Engineer: The target is a bacterial tautomerase family protein: MPLVRIDLSSTRPPAMRRAIADGVHRALVDAIGIPAEDRFQIVTPHAPDELIFDPNHLDVAREDIVYVQITLVTGRRRELKLDLYRRIAANLTEVGVRAGDVFVTLTENALDGWSAGDGQAQLVDLQSVAGTENQQAT

The starting antibody Fv, numbered sequentially along each chain: VH: EVQLQQSGTVLARPGASVKMSCEASGYTSIFRYFHWVKQRPGQGLEWIGAIDPGNGKTSYIQKFKGKAKLTAVTSTTSVYMELSSLTNEDSAVYYCTLSLSGYAMAYWGQGTLVTVSA VL: EIVLTQSPVTLSVTPGDSVSLSCRASRDVGASLHWFQQTSHESPRLLIKYAFLLMSGIPSRFSGSGSGTDFTLSINSVETEDFGMYFCQQSWSKPFTFGGGTKLEIK

Predicted structure:
């Protein structure tokens, strides 16, 4: 159940902004193995001077940043998370984003850290139904 | 420069099977997907399916499930398609295509002509 | 399966005319729509990826626009080499699908 926030410049065309969102989702499907229909994203364009970044920190050249914040259910192995970062960068490069402009953070929530609607903790409720095995294991 | 080289023309009888190959060269991305596309003479393009050669995972359009089988050697740039139980409807050019990180089919092979006749 | 409907089926023009080719998807495909050209007896060639990105080596008279369900390929001042078939293809959801094509022919 990932939630994705994408913050980027309003100077990037709307079609490019959608291609970016598509690329992030494809990376989650391919690296993490989420179902293709499990897609929750917020794409927010900003005035360029309201996206603040260091152009060289950690020896990465940046010109027009794309911030990608992902909240994911905890439990994925390190190797899958590293593959996710690489796939996001590759997918976004294919749609015209410089790899150095792709800035990804990952936050992991336990099953009780999610309410997908109706004030319910669906992931906890599904896990607590009699005999339901944990589908979160790698 | 990325290049795709496909195997040569096939003449086959109804009911037979054919296996054709596609070899890619000139690329360095580890995130790649091979696709196969059918075109009958004077007709449009039909997507058959795709394979990720890194893990062997395949997908097919429903029409070709059980008809086409995609395989790859996991450490190489070679992929294969086998068509079974051939009929006249299988007479077509079959293209191999490659997408590197996404699913944009940027590179196309020359096509393999399959002719099925009694 | 996502159905792509291309219109017109055939478009007859004189070299120098500017044209627009339409592709409509049966559901939202985001920007995951690509345009191909196929001239006589050749393999298809990718012209535009992700609705708007012109491929390297493709003349600037080609452009693409749209997102969601409605997409357009535009050719500004058609040249004799542009006559042939044009296909759209979606990569939003497997199975991937092609449109039926638009034939661009000399008037």
């Amino acid at each position: 159940m990932p939630l994705v926030r994408i913050d980027l410049s309003s100077t990037r065309p709307p079609a490019m902004r959608r291609a970016i969102a598509d690329g992030v989702h494809r990376a989650l499907v391919d690296a993490i193995g989420i179902p293709a229909e499990d897609r929750f994203q917020i794409v927010t364009p900003h005035a360029p001077d309201e996206l603040i970044f260091d152009p060289n920190h950690l020896d990465v050249a940046r010109e027009d940043i794309v911030y990608v914040q992902i909240t994911l259910v905890t439990g994925r192995r390190r190797e899958l998370k590293l593959d996710l970062y690489r796939r996001i960068a590759a997918n976004l490069t294919e749609v015209g984003v410089r790899a150095g402009d792709v800035f990804v953070t990952l936050t992991e929530n336990a099953l009780d850290g999610w309410s997908a609607g109706d004030g319910q903790a669906q992931l906890v409720d599904l896990q607590s139904v009699a005999g339901t095995e944990n589908q979160q294991a790698t | 420069e990325v290049q795709l080289q496909q195997s040569g023309t096939v003449l086959a009888r109804p009911g037979a099977s054919v296996k054709m190959s596609c070899e890619a060269s000139g690329y360095t991305s580890i995130f790649r997907y091979f696709h196969w596309v059918k075109q009958r003479p004077g007709q449009g393009l039909e997507w058959i399916g795709a394979i990720d050669p890194g893990n062997g995972k395949t997908s097919y359009i429903q029409k070709f499930k059980g008809k086409a089988k995609l395989t790859a050697v996991t450490s190489t740039t070679s992929v294969y398609m086998e068509l079974s139980s051939l009929t006249n409807e299988d007479s077509a050019v079959y293209y191999c295509t490659l997408s590197l990180s996404g699913y944009a089919m940027a590179y196309w092979g020359q096509g393999t002509l399959v002719t099925v006749s009694a | 399966e996502i159905v792509l409907t291309q219109s017109p089926v055939t478009l007859s023009v004189t070299p120098g005319d500017s044209v627009s080719l339409s592709c409509r998807a049966s559901r939202d495909v985001g920007a995951s729509l690509h345009w191909f050209q196929q001239t006589s007896h050749e393999s298809p060639r990718l012209l535009i990826k992700y609705a708007f990105l012109l491929m390297s080596g493709i003349p600037s008279r080609f452009s693409g626009s749209g997102s969601g369900t409605d997409f357009t390929l535009s050719i500004n001042s058609v040249e004799t080499e542009d006559f042939g078939m044009y296909f759209c293809q979606q990569s939003w959801s497997k199975p991937f699908t092609f449109g039926g094509g638009t034939k661009l022919e000399i008037k």

Analyst: However plausible, the structures and binding effects here are computed, not measured.

Engineer: With H: and L: marking heavy and light chains, and target residues unprefixed, what does H:S101G/H:G102M/L:F52Y do?

Analyst: It is predicted to boost binding and becomes the incumbent. In CDR-H3, H:Gly101 gives up serine's Ala90 contacts but hydrogen-bonds Glu94 through its backbone. H:Met102 adds a flexible side chain against Asp22, Gly23, Arg26, Asn91 and Glu94, probably filling space that glycine left empty. L:Tyr52 adds a hydrogen bond to Val95's backbone, so the credit cannot be divided.

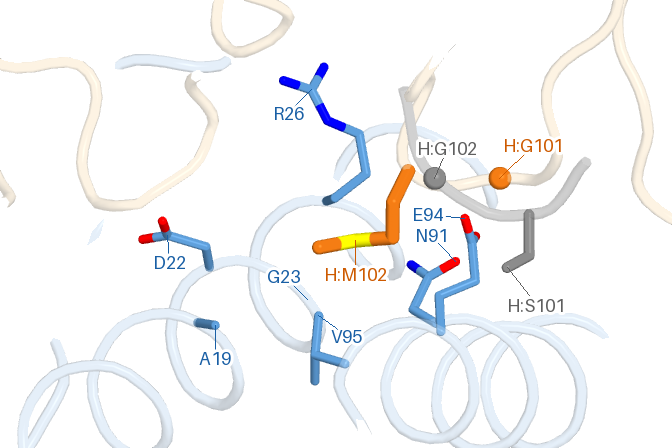
H:G102M and H:S101G near Asp22, Arg26 and Glu94, with old side chains gray, new ones orange and target residues blue. Only one of the repeated predictions is pictured each time, with dashes for its possible hydrogen bonds; the discussion ignores those that don't recur across predictions.

Engineer: What about H:M102L/L:G30Q/L:L53V/L:W92Y?

Analyst: Predicted binding is much weaker. Branched H:Leu102 misses Asp22, shorter L:Val53 loses Val95, and L:Tyr92 drops tryptophan's packing on Asp22 and Arg39. Reduced reach may be the common problem.

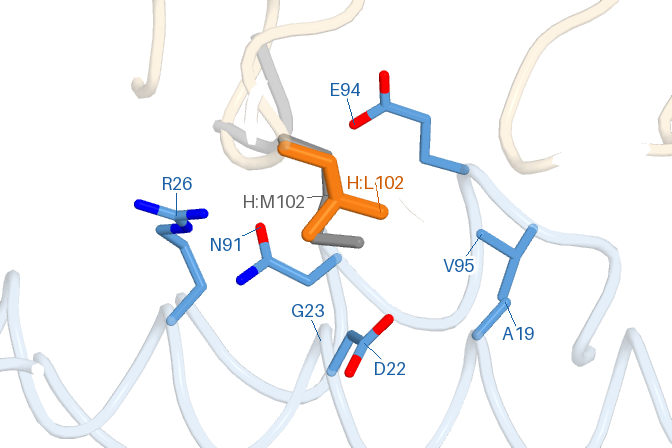
H:M102L beside Asp22, Gly23 and Glu94.

Engineer: And H:F31V/H:L100N/H:M102T/L:G30Y?

Analyst: This is predicted to diminish binding sharply. H:Val31 in CDR-H1 retains Arg87 but loses Arg86 and Ala90, while short H:Thr102 abandons Asp22, Gly23 and Arg26. A new hydrogen bond from H:Asn100 to Glu94 apparently cannot compensate.

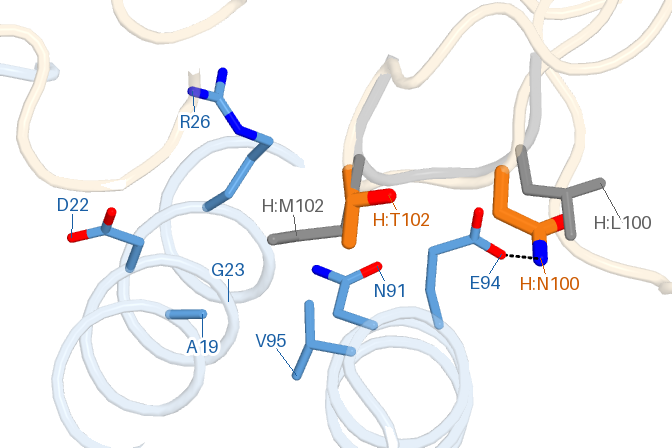
H:M102T and H:L100N near Arg26, Asn91 and Glu94.

Engineer: How does H:L100Y/L:Y50I fare?

Analyst: Predicted binding is stronger, making this the incumbent. In CDR-L2, L:Ile50 contacts Ala19 as well as Val95, a nonpolar pair that should suit an aliphatic side chain. H:Met102 also reaches Val95. H:Tyr100 only grazes Glu94, where leucine packed, and L:Tyr52 loses its hydrogen bond.

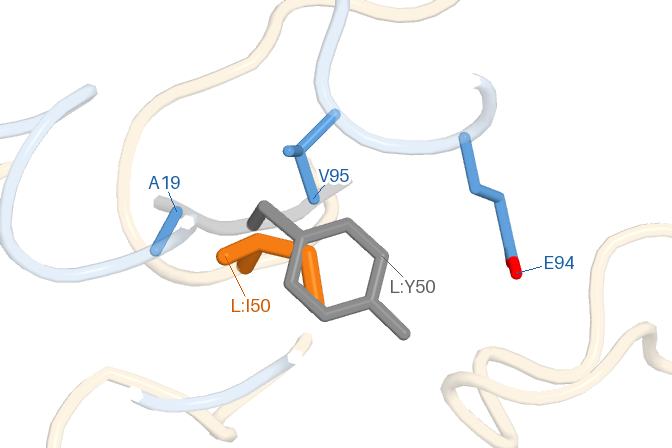
L:Y50I with Ala19, Glu94 and Val95.

Engineer: What happens with H:F31Y/H:M102G/H:Y103F/L:G30K?

Analyst: Predicted binding falls steeply, and no reliable pose emerges. The step removes the H:Met102 side chain and the H:Tyr103 hydroxyl that bonded Asp30; either loss could matter.

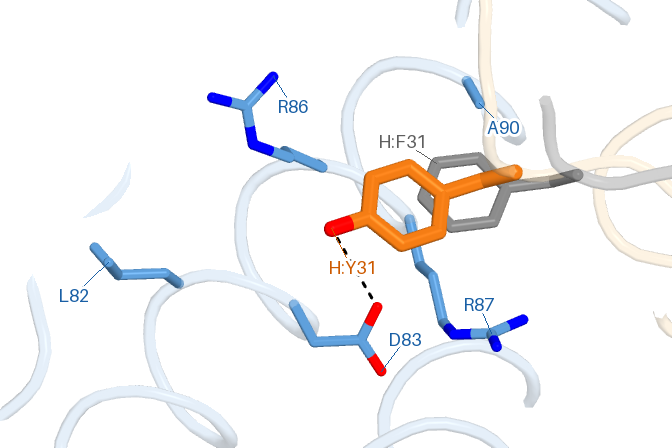
H:F31Y near Asp83, Arg86 and Arg87.

Engineer: Next is H:G101A/H:A104S/L:Y52F.

Analyst: It is predicted to diminish binding. H:Ala101 keeps the Glu94 bond and L:Phe52 still covers Ala15 and Met16. However, H:Tyr103 loses Asp30 and H:Met102 loses Asp22, suggesting that small changes unsettle CDR-H3.

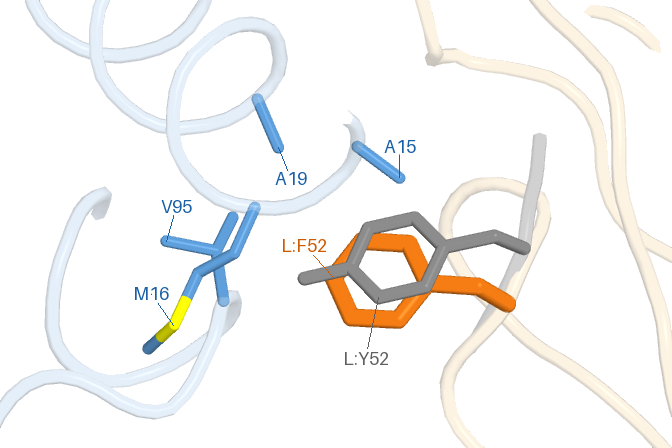
L:Y52F beside Ala15 and Met16.

Engineer: What of H:F31Q/H:Y100H/H:G101K/L:W92N?

Analyst: Predicted binding is far weaker, with no trustworthy placement. The rings that met Arg86 and Arg87 on one side and Arg39 on the other are gone, and lysine may crowd the position beside Glu94.

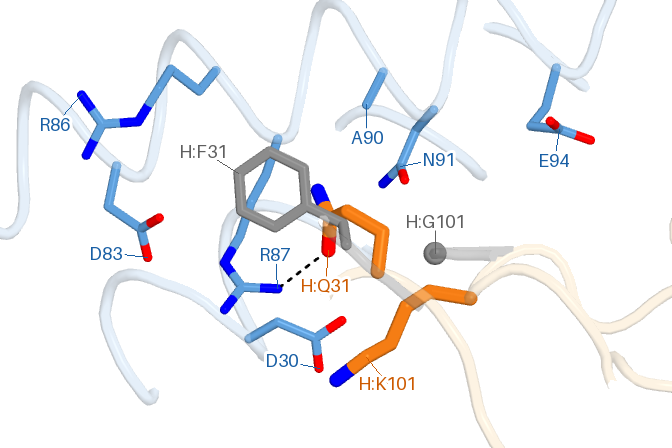
H:G101K and H:F31Q near Arg86, Arg87 and Glu94.

Engineer: And H:G101Y/H:M102Q?

Analyst: The pair is predicted to diminish binding greatly, leaving the pose uncertain. Both original residues held Glu94 through their backbones. A bulky ring may disturb that approach, and polar glutamine may suit Gly23 and Val95 less than methionine does.

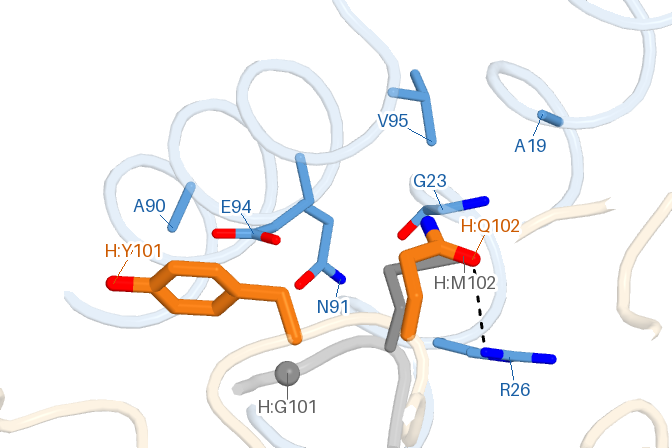
H:M102Q and H:G101Y near Gly23, Glu94 and Val95.

Engineer: How about H:F31S/H:M102T/L:A31W/L:S93D?

Analyst: Predicted binding drops substantially. The pose shifts, with H:Ser31 bonding Asn91 and H:Thr102 bonding Arg26 and Glu94. These polar gains seem a poor exchange for phenylalanine's packing on Arg86, Arg87 and Ala90 and most of methionine's. L:Trp31 reaches Ala15 but forfeits alanine's backbone bond to Asp22.

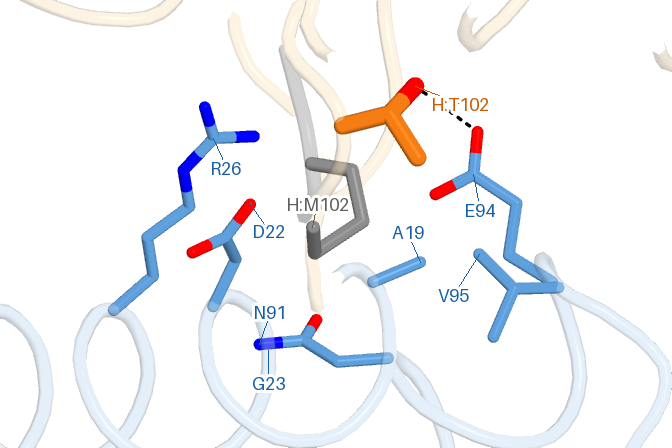
H:M102T among Arg26, Asn91 and Glu94.

Engineer: What does H:F31V/H:Y103R/L:Y52R/L:W92I give?

Analyst: Much weaker predicted binding, without a dependable pose. Every substitution removes an aromatic contact residue. The arginines could also be mismatched: H:103 previously lay against positive Arg26, and L:52 against nonpolar Ala15 and Met16.

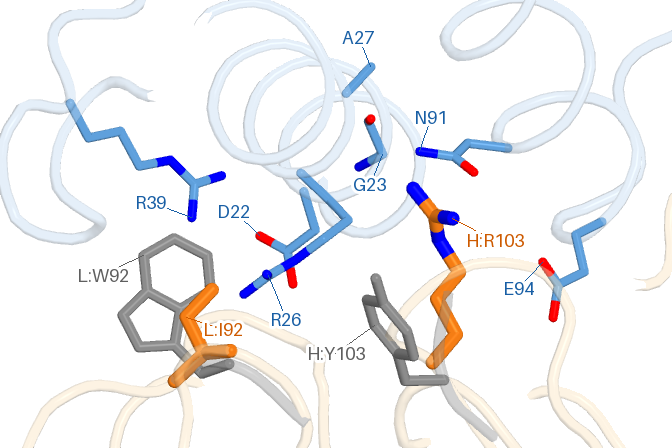
H:Y103R and L:W92I laid onto the incumbent's pose, near Arg26 and Arg39.

Engineer: And H:F31Y/H:F34M/L:V29G/L:S93Q?

Analyst: This is predicted to boost binding, so it takes over as incumbent. H:Tyr31 keeps a ring against Arg86 and Arg87, trades Ala90 for Asp83, and hydrogen-bonds Asp83 and Arg86. The other substitutions make little or no target contact, so the hydroxyl is the likeliest contributor, though it is not isolated. Step five's loss therefore probably came from its companions.

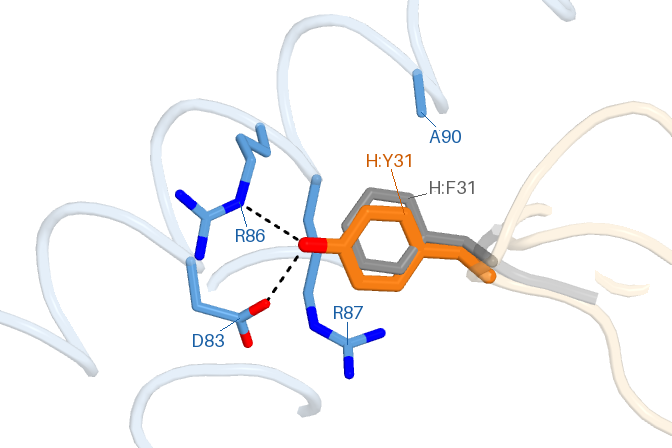
H:F31Y with Asp83, Arg86 and Arg87.

Engineer: What about H:Y33H/L:K49R?

Analyst: Predicted binding is weaker. L:Arg49, in the framework, preserves lysine's bond to the Glu94 backbone. H:His33 loses tyrosine's bond to Arg87, perhaps because it is too short.

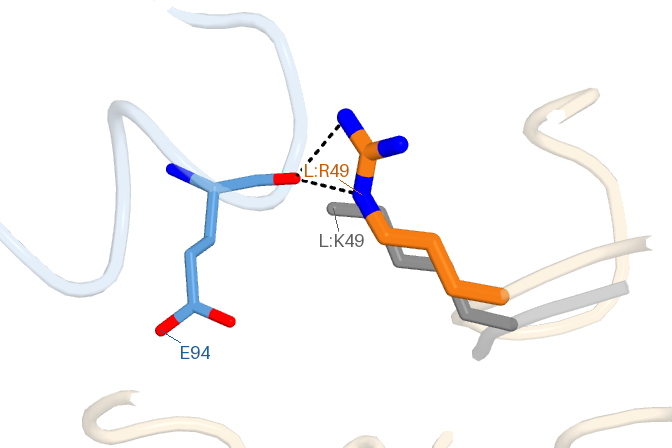
L:K49R beside Glu94.

Engineer: Then H:G101D/L:S32L?

Analyst: It is predicted to diminish binding markedly. H:Asp101 gains a salt bridge with Arg87 but sits near similarly charged Asp30, and neighboring H:Met102 loses Asp22 and Val95. In CDR-L1, L:Leu32 replaces serine's hydrogen bonds to Asp22 with packing, probably a poor match for a carboxylate.

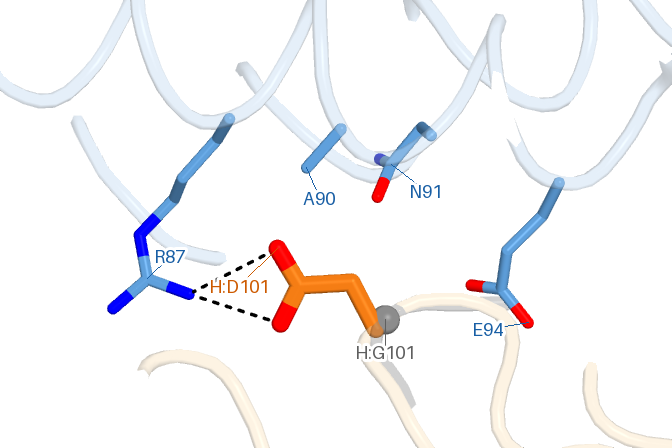
H:G101D near Arg87, Asn91 and Glu94.

Engineer: How does H:G101T/H:Y103R/L:S32P/L:L53I do?

Analyst: Predicted binding is far weaker, although H:Thr101 adds bonds to Asn91 and Glu94. H:Arg103 pairs with Asp30 but brings positive charge close to Arg26, where tyrosine accommodated both. L:Pro32, lacking both hydroxyl and backbone NH, loses the Asp22 bonds. L:Ile53 retains Val95.

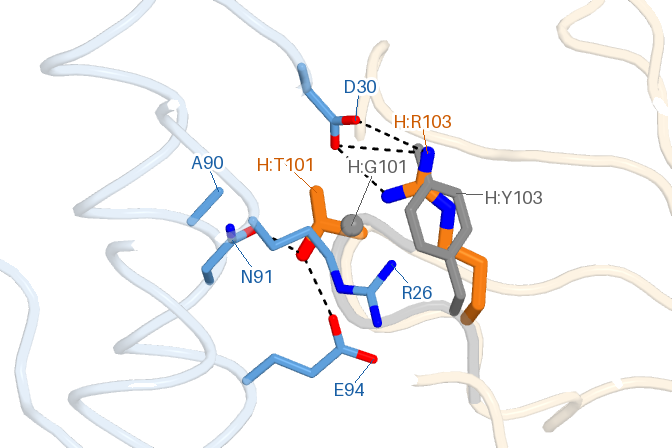
H:G101T and H:Y103R near Arg26, Asp30 and Glu94.

Engineer: And H:Y33F/L:G29D/L:A31V/L:S91G?

Analyst: The combination is predicted to diminish binding. H:Phe33 lacks the hydroxyl that bonded Arg87, and L:Gly91 loses a backbone bond to Arg26. L:Val31 picks up Ala19 as L:Ile50 loses it, so the added bulk may merely redistribute packing.

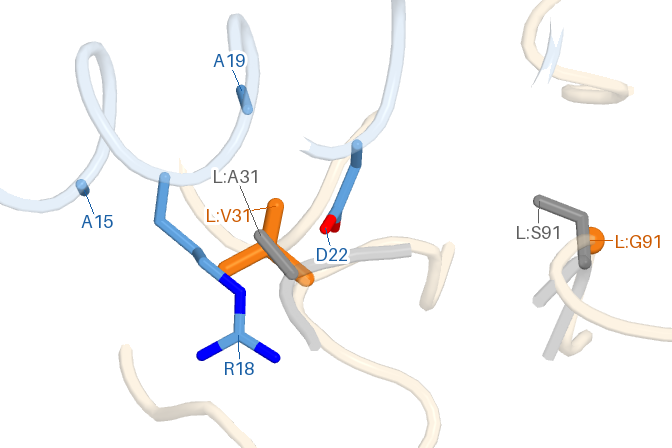
L:A31V and L:S91G with Arg18, Ala19 and Asp22.

Engineer: What comes of H:Y31P/H:Y100R/L:L53Y/L:S91E?

Analyst: A large drop in predicted binding, and no credible pose to explain it. Proline cannot reproduce H:Tyr31's side-chain hydrogen bonds, while the other substitutions add bulk or charge near Glu94, Val95 and Arg26.

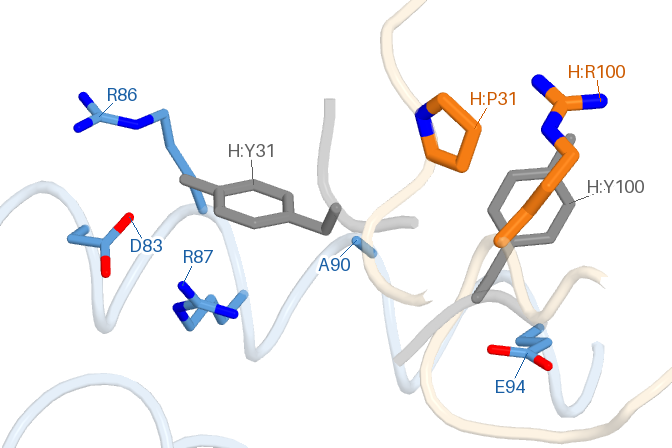
H:Y31P and H:Y100R laid onto the incumbent's pose, near Asp83, Arg86 and Glu94.

Engineer: And H:Y31F/L:I50Y/L:Y52F?

Analyst: Restoring these starting residues makes predicted binding much weaker. H:Phe31 regains Ala90 but loses the bonds to Asp83 and Arg86. L:Tyr50 bonds Glu94 but leaves Ala19, and H:Met102 loses Val95. L:Phe52 contacts the same residues as tyrosine did.

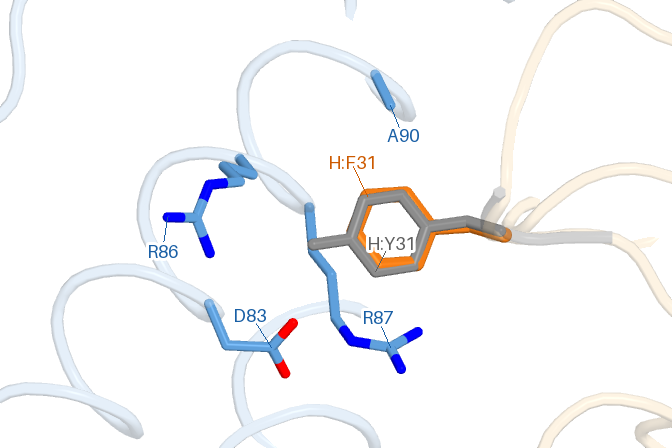
H:Y31F with Asp83, Arg86 and Ala90.

Engineer: Which design is best overall?

Analyst: The incumbent from step eleven, which also carries steps one and four. Its modelled interface is confident, and its predicted binding is far stronger than the starting antibody's.

Its sequence is: VH: EVQLQQSGTVLARPGASVKMSCEASGYTSIYRYMHWVKQRPGQGLEWIGAIDPGNGKTSYIQKFKGKAKLTAVTSTTSVYMELSSLTNEDSAVYYCTLSYGMYAMAYWGQGTLVTVSA VL: EIVLTQSPVTLSVTPGDSVSLSCRASRDGGASLHWFQQTSHESPRLLIKIAYLLMSGIPSRFSGSGSGTDFTLSINSVETEDFGMYFCQQSWQKPFTFGGGTKLEIK

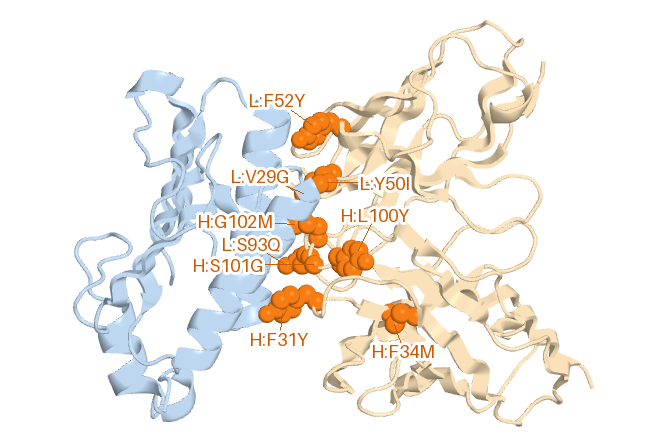
The final complex, with the target pale blue, the binder pale orange and side chains differing from the start as orange spheres.

Engineer: What does this target want from a binder?

Analyst: Substitutions came in groups, so individual preferences are inferences. The predictions favor glycine at H:101 and methionine at H:102, both holding Glu94 by the backbone while the long side chain spans Asp22, Gly23, Asn91 and Val95. They favor tyrosines against charged helical surfaces: H:31 for Asp83, Arg86 and Arg87, H:33 for Arg87, and H:103 for Arg26 and Asp30.

On the light chain, they favor aliphatic L:Ile50 and L:Leu53 around Val95, a ring at L:52 over Ala15 and Met16, small L:Ala31 and L:Ser32 bonding Asp22, and L:Ser91 and L:Trp92 bonding Arg26, with the tryptophan against Arg39.

They disfavor enlarging H:101, replacing H:Met102, stripping those heavy-chain tyrosine hydroxyls or the Asp22 bonds, and adding a salt bridge that also puts like charges together.